# Side-chain requirements for a minibinder against PurQ

A surface that mixes charged groups, exposed backbone and nonpolar patches poses a problem of balance: a binder must cover the hydrophobic parts while compensating the polar groups for the water they lose. The site considered here, on the phosphoribosylformylglycinamidine synthase subunit PurQ of Thermotoga maritima, is such a surface.

Target sequence: MKPRACVVVYPGSNCDRDAYHALEINGFEPSYVGLDDKLDDYELIILPGGFSYGDYLRPGAVAAREKIAFEIAKAAERGKLIMGICNGFQILIEMGLLKGALLQNSSGKFICKWVDLIVENNDTPFTNAFEKGEKIRIPIAHGFGRYVKIDDVNVVLRYVKDVNGSDERIAGVLNESGNVFGLMPHPERAVEELIGGEDGKKVFQSILNYLKR

Starting 69-residue minibinder: DERQAVFADAKRVIKEAYGDKKVSMQLLFDSNLDAFVVEMQRDDYPAVYKYIYYRDNPDADYYLASVEV

Predicted starting complex, target first:
Amino acid sequence: MKPRACVVVYPGSNCDRDAYHALEINGFEPSYVGLDDKLDDYELIILPGGFSYGDYLRPGAVAAREKIAFEIAKAAERGKLIMGICNGFQILIEMGLLKGALLQNSSGKFICKWVDLIVENNDTPFTNAFEKGEKIRIPIAHGFGRYVKIDDVNVVLRYVKDVNGSDERIAGVLNESGNVFGLMPHPERAVEELIGGEDGKKVFQSILNYLKR
Amino acid sequence: DERQAVFADAKRVIKEAYGDKKVSMQLLFDSNLDAFVVEMQRDDYPAVYKYIYYRDNPDADYYLASVEV
């Protein structure tokens, strides 16, 4: 039986279908959820990337976000798996579920390219299908991806080269409990070899491995 | 299938335009446009090119409708 996963649809989001597609082809039963939905039935909650057009949230949408933010926090406390990609990472930071800050790229420019990453920690629900120290290629697309380390944090992924000015080349981090993962690279765009590469599949395979234990 | 077809067509078009340049390409679906978008950036130029693929109806093939910089 396929584990149930959801993709949270925020107002102004435009890339929720990439996450849905990645879940579908990698052995999950995907669903879209809105800002008023309950999350109790899902084993994985994805906050998608793709606010590439710059709009984040309007004031009215902030009020609606309070309900889904409560559900996400509740899911995190219950040990459910939560992955925030790009703008989704920023949302997890704003909610206090992950530590740090995301600022404008050091170059001041939008970056859209495939980058090399190092898997610093493969002992996580999101990375157990990788080997520790494995080099992987996953695309990035952001203008505000410069991670600032405010406190000690569990680093999961690092950029091989400095691409955006992130402290210690940090590309992805985990919360203390190990169930909330935030990253700037887009694993959902790296799930098909004929579409640039498939190293992102191992993120989804890692989650399946974890859920089967 | 349609994702792979769109990406392959964008690869062909970009190779014809920039064949000797290093480029990076990634596919996404933009729900606001109801369209596939291939985002491309050349290593030697900072602008991001968007190759936008629409279809006329759910049964039609996607086609390259516009390129935005």
């Amino acid at each position: 039986m396929k584990p149930r996963a959801c993709v949270v649809v925020y107002p102004g989001s435009n890339c929720d279908r990439d996450a849905y597609h990645a879940l579908e082809i990698n052995g999950f039963e995907p669903s879209y959820v809105g800002l008023d939905d309950k999350l109790d039935d899902y084993e994985l909650i994805i906050l998608p990337g793709g606010f590439s057009y710059g709009d984040y949230l309007r004031p009215g949408a902030v009020a609606a976000r309070e309900k889904i933010a409560f559900e996400i926090a509740k899911a995190a406390e219950r040990g459910k798996l939560i992955m925030g990609i790009c703008n989704g990472f920023q949302i997890l930071i704003e909610m206090g579920l992950l530590k740090g800050a995301l600022l404008q790229n050091s170059s001041g420019k939008f970056i859209c390219k495939w980058v090399d990453l190092i898997v610093e920690n493969n002992d996580t629900p999101f990375t157990n299908a990788f080997e520790k120290g494995e080099k992987i290629r996953i695309p990035i697309a952001h203008g505000f991806g410069r991670y600032v380390k405010i406190d000690d944090v569990n680093v999961v992924l690092r950029y091989v080269k400095d691409v955006n000015g992130s402290d210690e080349r940090i590309a992805g981090v985990l919360n203390e409990s190990g169930n909330v993962f935030g990253l700037m690279p887009h694993p959902e765009r790296a799930v098909e070899e004929l579409i640039g590469g498939e190293d992102g599949k191992k993120v989804f395979q890692s989650i399946l491995n974890y859920l089967k234990r | 299938d349609e994702r792979q077809a769109v990406f392959a067509d964008a690869k062909r078009v970009i190779k014809e335009a920039y064949g000797d340049k290093k480029v990076s390409m990634q596919l996404l679906f933009d729900s606001n446009l109801d369209a596939f978008v291939v985002e491309m950036q050349r290593d030697d130029y900072p602008a991001v090119y968007k190759y936008i693929y629409y279809r006329d109806n759910p049964d039609a093939d996607y086609y390259l409708a516009s390129v935005e910089v």

All structures are predictions, and every effect on binding is computed from the modelled interface rather than measured.

Initially, the binder's first strand, residues 24 to 30, runs from target K113 and W114 past R189 to N14. Its first helix meets target D18, H21, L194 and I195, while binder Q41 and V48 lie against target F110 and C112. Each candidate is made from, and compared with, the current lead, the best design so far. Substitutions always refer to the binder.

## 1. N32Y/K50Q

Predicted affinity falls sharply with N32Y/K50Q. Binder N32, in a loop, only grazes target G12, S13 and N14, and binder K50, in the third strand, has no stable target contact. The candidate cannot be placed reliably, so whether the bulky tyrosine or the lost lysine is responsible remains open. The starting design stays the lead.

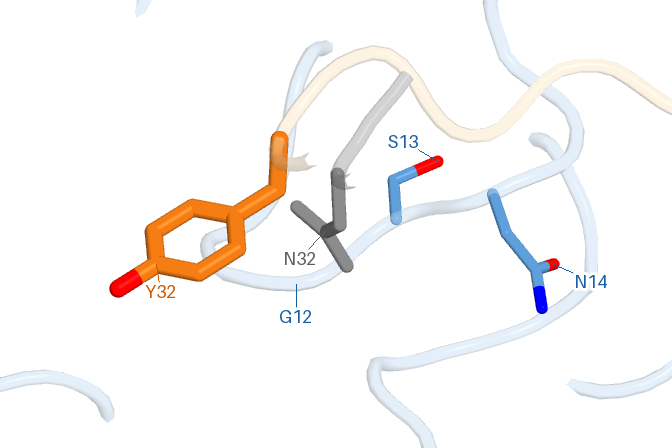
N32Y near target G12, S13 and N14, with the old side chain gray, the new one orange and target residues blue. In every panel, a dashed line is a polar contact in that particular model; the text goes by what most predictions agree on, which may be fewer bonds.

## 2. L33I/Q41L

The pair L33I/Q41L is predicted to be severely damaging. Binder loop residue L33 makes no lasting contact, but Q41, in the second strand, hydrogen-bonds to the backbone of target F110 and C112. Leucine's side chain cannot form these bonds, a plausible cause of the loss, although the new pose is uncertain and L33I may contribute. Neither substitution is kept.

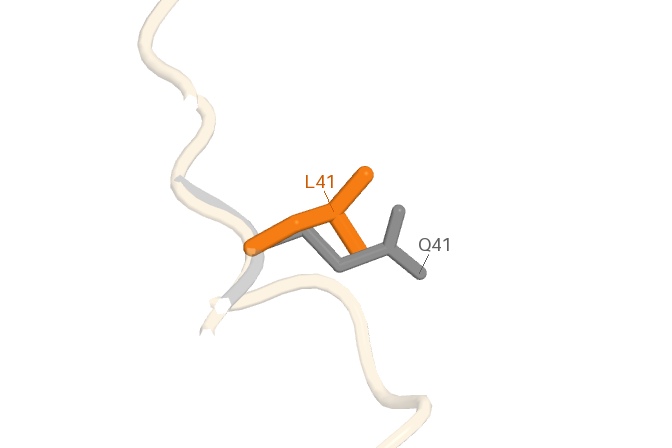
Q41L, with the old binder superposed on the new pose and no target residue near enough to draw.

## 3. S24D/L28A

S24D/L28A brings a slight predicted gain. Like the serine, binder D24 rests against target K113 and hydrogen-bonds to the W114 backbone, and its charge may suit the nearby lysine. Shortening binder L28 to alanine nearly removes its contact with target R189, which now forms a salt bridge with binder E39, perhaps because there is more room. Their effects cannot be separated, and both enter the current lead.

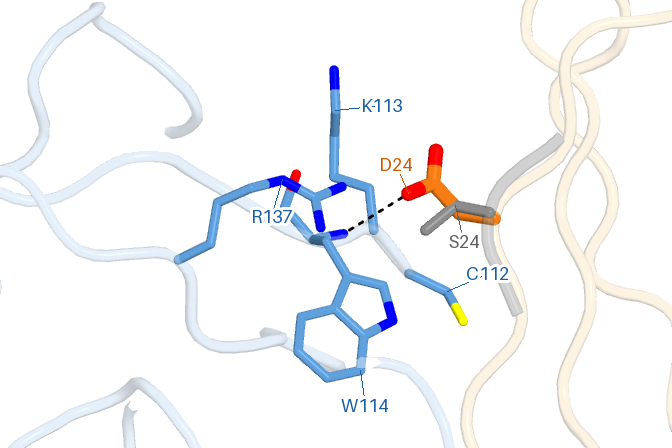
S24D with target C112, K113, W114 and R137.

## 4. R3Y/F7Y

The calculation strongly disfavors R3Y/F7Y. In the lead's first helix, R3 forms a salt bridge with target D18 and lies against H21, while binder F7 covers target I195. The substitutions remove a complementary charge and add a hydroxyl at a nonpolar contact. Either could be costly, but no dependable pose emerges to distinguish them, and the lead stands.

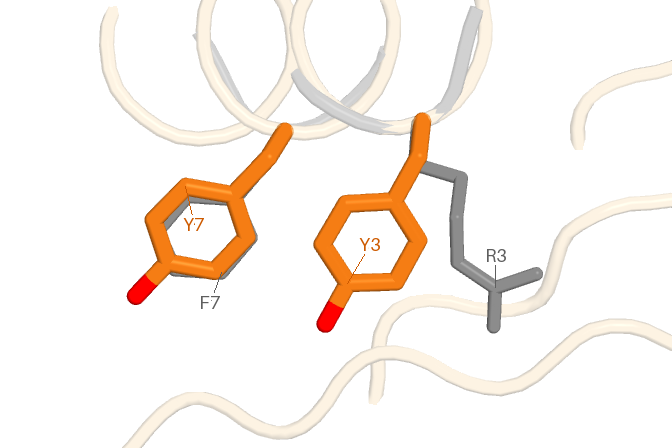
R3Y and F7Y, with the old binder overlaid on the new pose and no target residue within drawing range.

## 5. D24Q/Q26I/F29Y

A predicted loss follows D24Q/Q26I/F29Y, and the candidate is dropped. All three positions lie in the binder's first strand, where D24 engages target K113 and W114, and F29 meets target R17 and D18. Binder Q26 fits against target C112 and P139 while hydrogen-bonding to R189 and the I140 backbone. Isoleucine would forfeit those bonds, though the modelled complex is too uncertain to establish the cause.

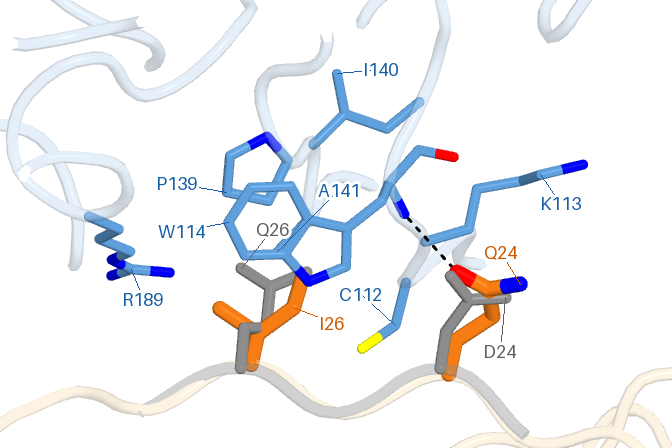
Q26I and D24Q with target C112, K113, W114, P139, I140, A141 and R189.

## 6. Q4K/K50I

With Q4K/K50I, predicted affinity falls steeply, leaving the lead unchanged. Binder Q4, in the helix, hydrogen-bonds to target E192 and touches L194 and I195. Lysine might pair with the glutamate, but would also bring charge to a hydrophobic patch. No reliable pose is found, and replacement of the noncontacting binder K50 again complicates the interpretation.

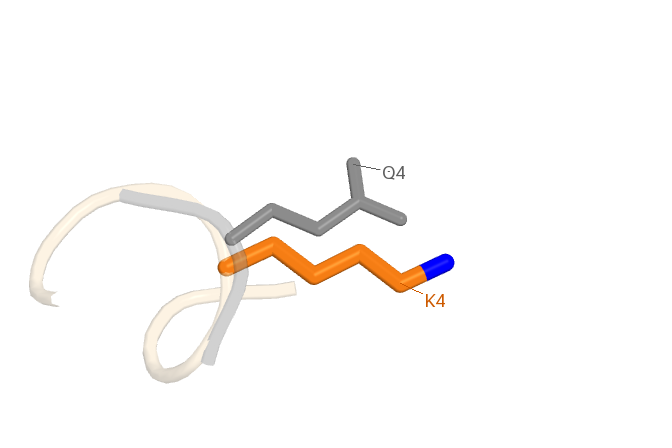
Q4K, with the old binder superposed on the new pose and no target residue close enough to show.

## 7. A17K/N32D/E39M

With A17K/N32D/E39M, predicted affinity rises greatly. In the binder's second strand, M39 gives up the glutamate's salt bridge to target R189 and settles against F51 and A141, suggesting that a flexible nonpolar chain suits this position better. Binder residue 32 trades a hydrogen bond to the target G12 backbone for contact with N14, while helix residue 17 stays off the interface. Binder R55 also no longer sits near the like-charged target R17. No substitution is tested alone, and all three pass into the current lead.

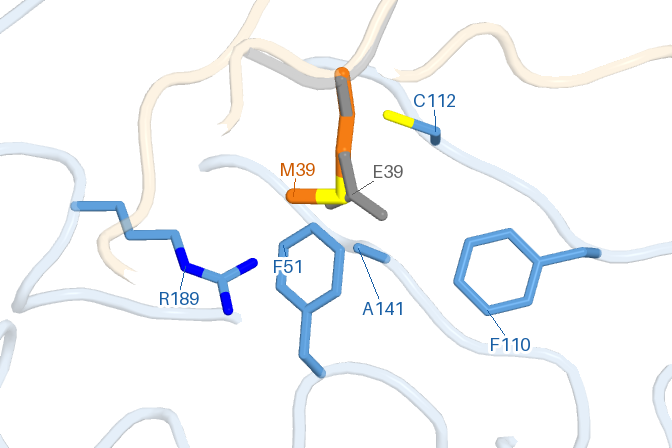
E39M with target F51, F110, C112, A141 and R189.

## 8. S31H/V48F

S31H/V48F is disfavored by the calculation. Binder H31 preserves the loop's backbone pairing with target N14 and a hydrogen bond to D16, but loses serine's additional bond to the N14 backbone. Binder D32 also loses that target residue. In another loop, binder F48 keeps target F110 and C112 and reaches Y53, as do binder E68 and V69. Disruption around target N14 may outweigh these additions, and the lead is retained.

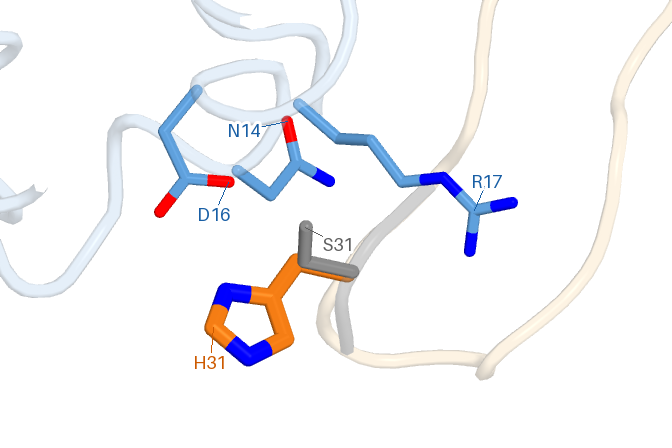
S31H with target N14, D16 and R17.

## 9. R3Y/D24E/Q26M

The combination R3Y/D24E/Q26M is predicted to be damaging and is not kept. Binder Y3 hydrogen-bonds to target D18 and the R17 backbone, but lacks arginine's salt bridges to target D18 and E192. Binder E24 loses the bond to target W114. Binder M26 fits among target C112, K113, P139, A141 and R189 without glutamine's hydrogen bonds. Despite some new contacts elsewhere, binder Q4 and L27 release target I195, and binder M39 releases target F51. The new packing apparently fails to repay these losses.

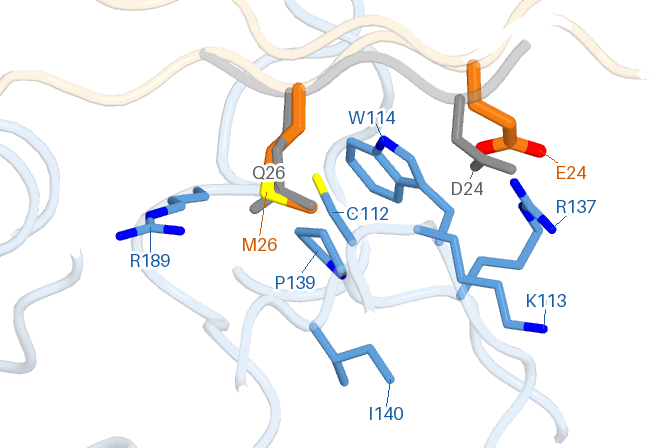
Q26M and D24E with target C112, K113, W114, R137, P139, I140 and R189.

## 10. F36Y/Y54K

F36Y/Y54K is predicted to be slightly advantageous and becomes the current lead. Neither original strand residue contacts the target steadily; afterwards, binder Y36 just brushes target R17 and binder K54 remains apart. Target R17 gains a salt bridge with binder E2, but also has the like-charged binder R55 nearby again. These mixed, indirect changes do not clearly explain the gain.

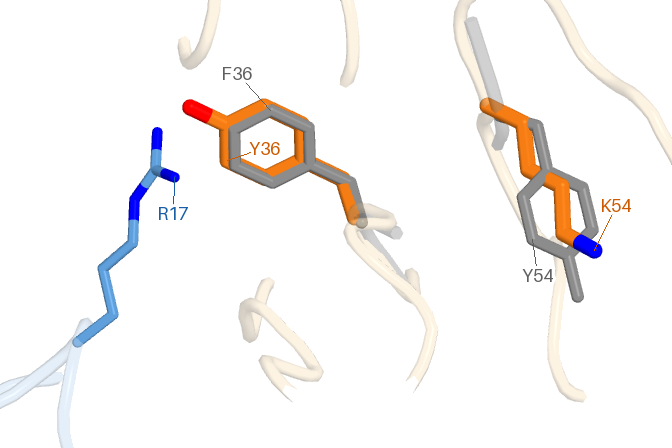
F36Y and Y54K with target R17.

## 11. D1R/F29Y

Predicted affinity is essentially unchanged by D1R/F29Y. Replacing the binder's terminal D1 removes a like charge near target E192, and binder Y29 adds a hydrogen bond to target R17 while keeping phenylalanine's contacts. Elsewhere, binder D24 gains a salt bridge to target K113, but binder R3 loses its hydrogen bond to target H21. The apparent improvements yield no net benefit, so the lead stands.

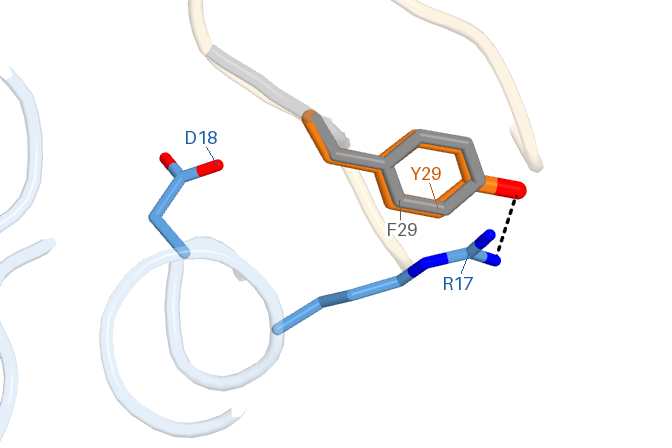
F29Y with target R17 and D18.

## 12. D24N/K50L

D24N/K50L produces a predicted loss and is set aside. Binder N24 keeps aspartate's contacts with target K113 and W114, and binder L50 stays off the interface. Among other shifts, binder R3 loses its salt bridge to target E192 and approaches R17, while binder D30 leaves target F51. Contacts at the substituted positions do not account for the result.

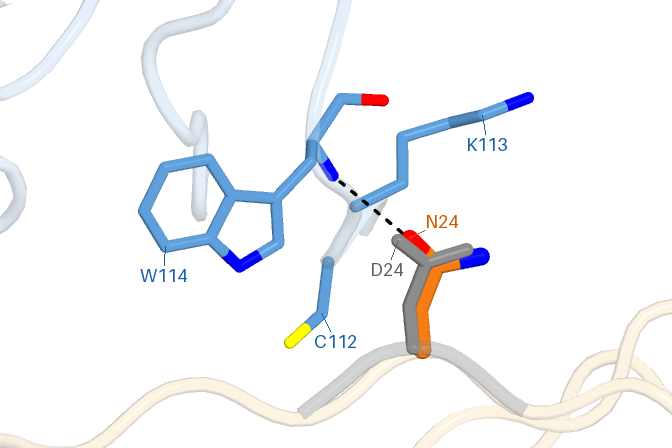
D24N with target C112, K113 and W114.

## 13. D24N/D30N

D24N/D30N is predicted to be tolerated, with no real change, and the lead is kept. Both amides reproduce the acids' contacts, binder N30 still hydrogen-bonding to target N14 and touching F51. Neither negative charge therefore appears essential. This also points to K50L as the likelier liability in the preceding candidate, perhaps through the binder's own fold, although the comparison is indirect.

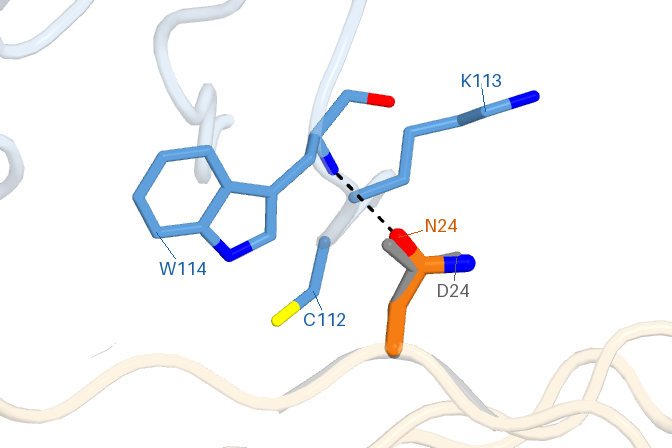
D24N beside target C112, K113 and W114.

## 14. A8L/D20N

The calculation is indifferent to A8L/D20N. Neither binder position, one in the helix and one in a loop, holds a target contact before or after. Binder D43 gains a salt bridge with target K113 as binder M39 loses target F51, changes that may offset each other. The substitutions are not carried forward.

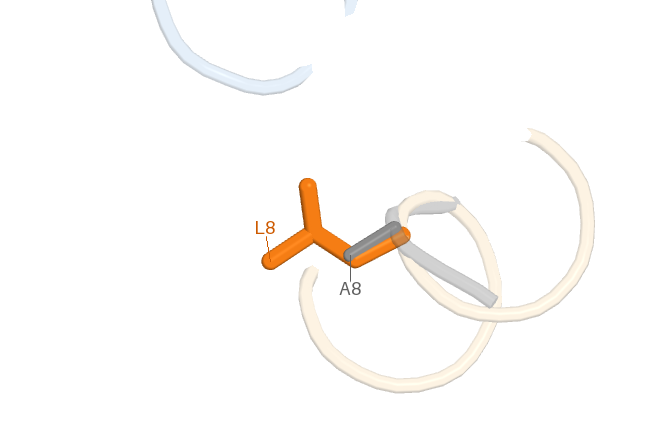
A8L, with no target residue near enough to draw.

## The resulting design and what the site favors

The best design overall is candidate 10, which carries A17K/S24D/L28A/N32D/F36Y/E39M/Y54K. Its interface is modelled with confidence, and its predicted affinity is far above that of the start.

Final sequence: DERQAVFADAKRVIKEKYGDKKVDMQLAFDSDLDAYVVMMQRDDYPAVYKYIYKRDNPDADYYLASVEV

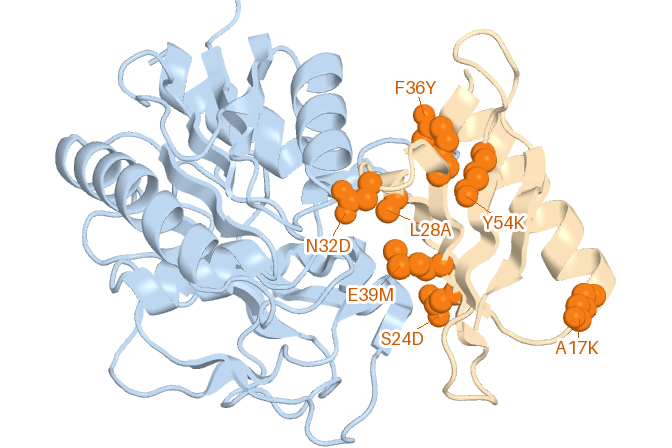
The whole final complex, with the target pale blue, the binder pale orange and side chains that differ from the start as orange spheres.

The predictions favor a binder that satisfies the target's exposed backbone with polar side chains: glutamine at 26 for target I140, glutamine at 41 for target F110 and C112, serine at 31 for target N14, and a short polar residue at 24 for target W114. At binder positions 24 and 30, either aspartate or asparagine appears to serve.

They also favor nonpolar cover beside these bonds, with binder M39 and a small A28 against target F51, binder F7 and L27 against target I195, and binder V48 against target F110 and C112. In the helix, arginine at 3 complements target D18 and E192, and glutamine at 4 lies over target L194 and I195.

The calculation disfavors candidates that make binder Q26 or Q41 hydrophobic, place rings at 3, 31 or 32, or replace K50, even though that lysine has no steady target contact. Because substitutions always come in groups, these preferences remain inferences.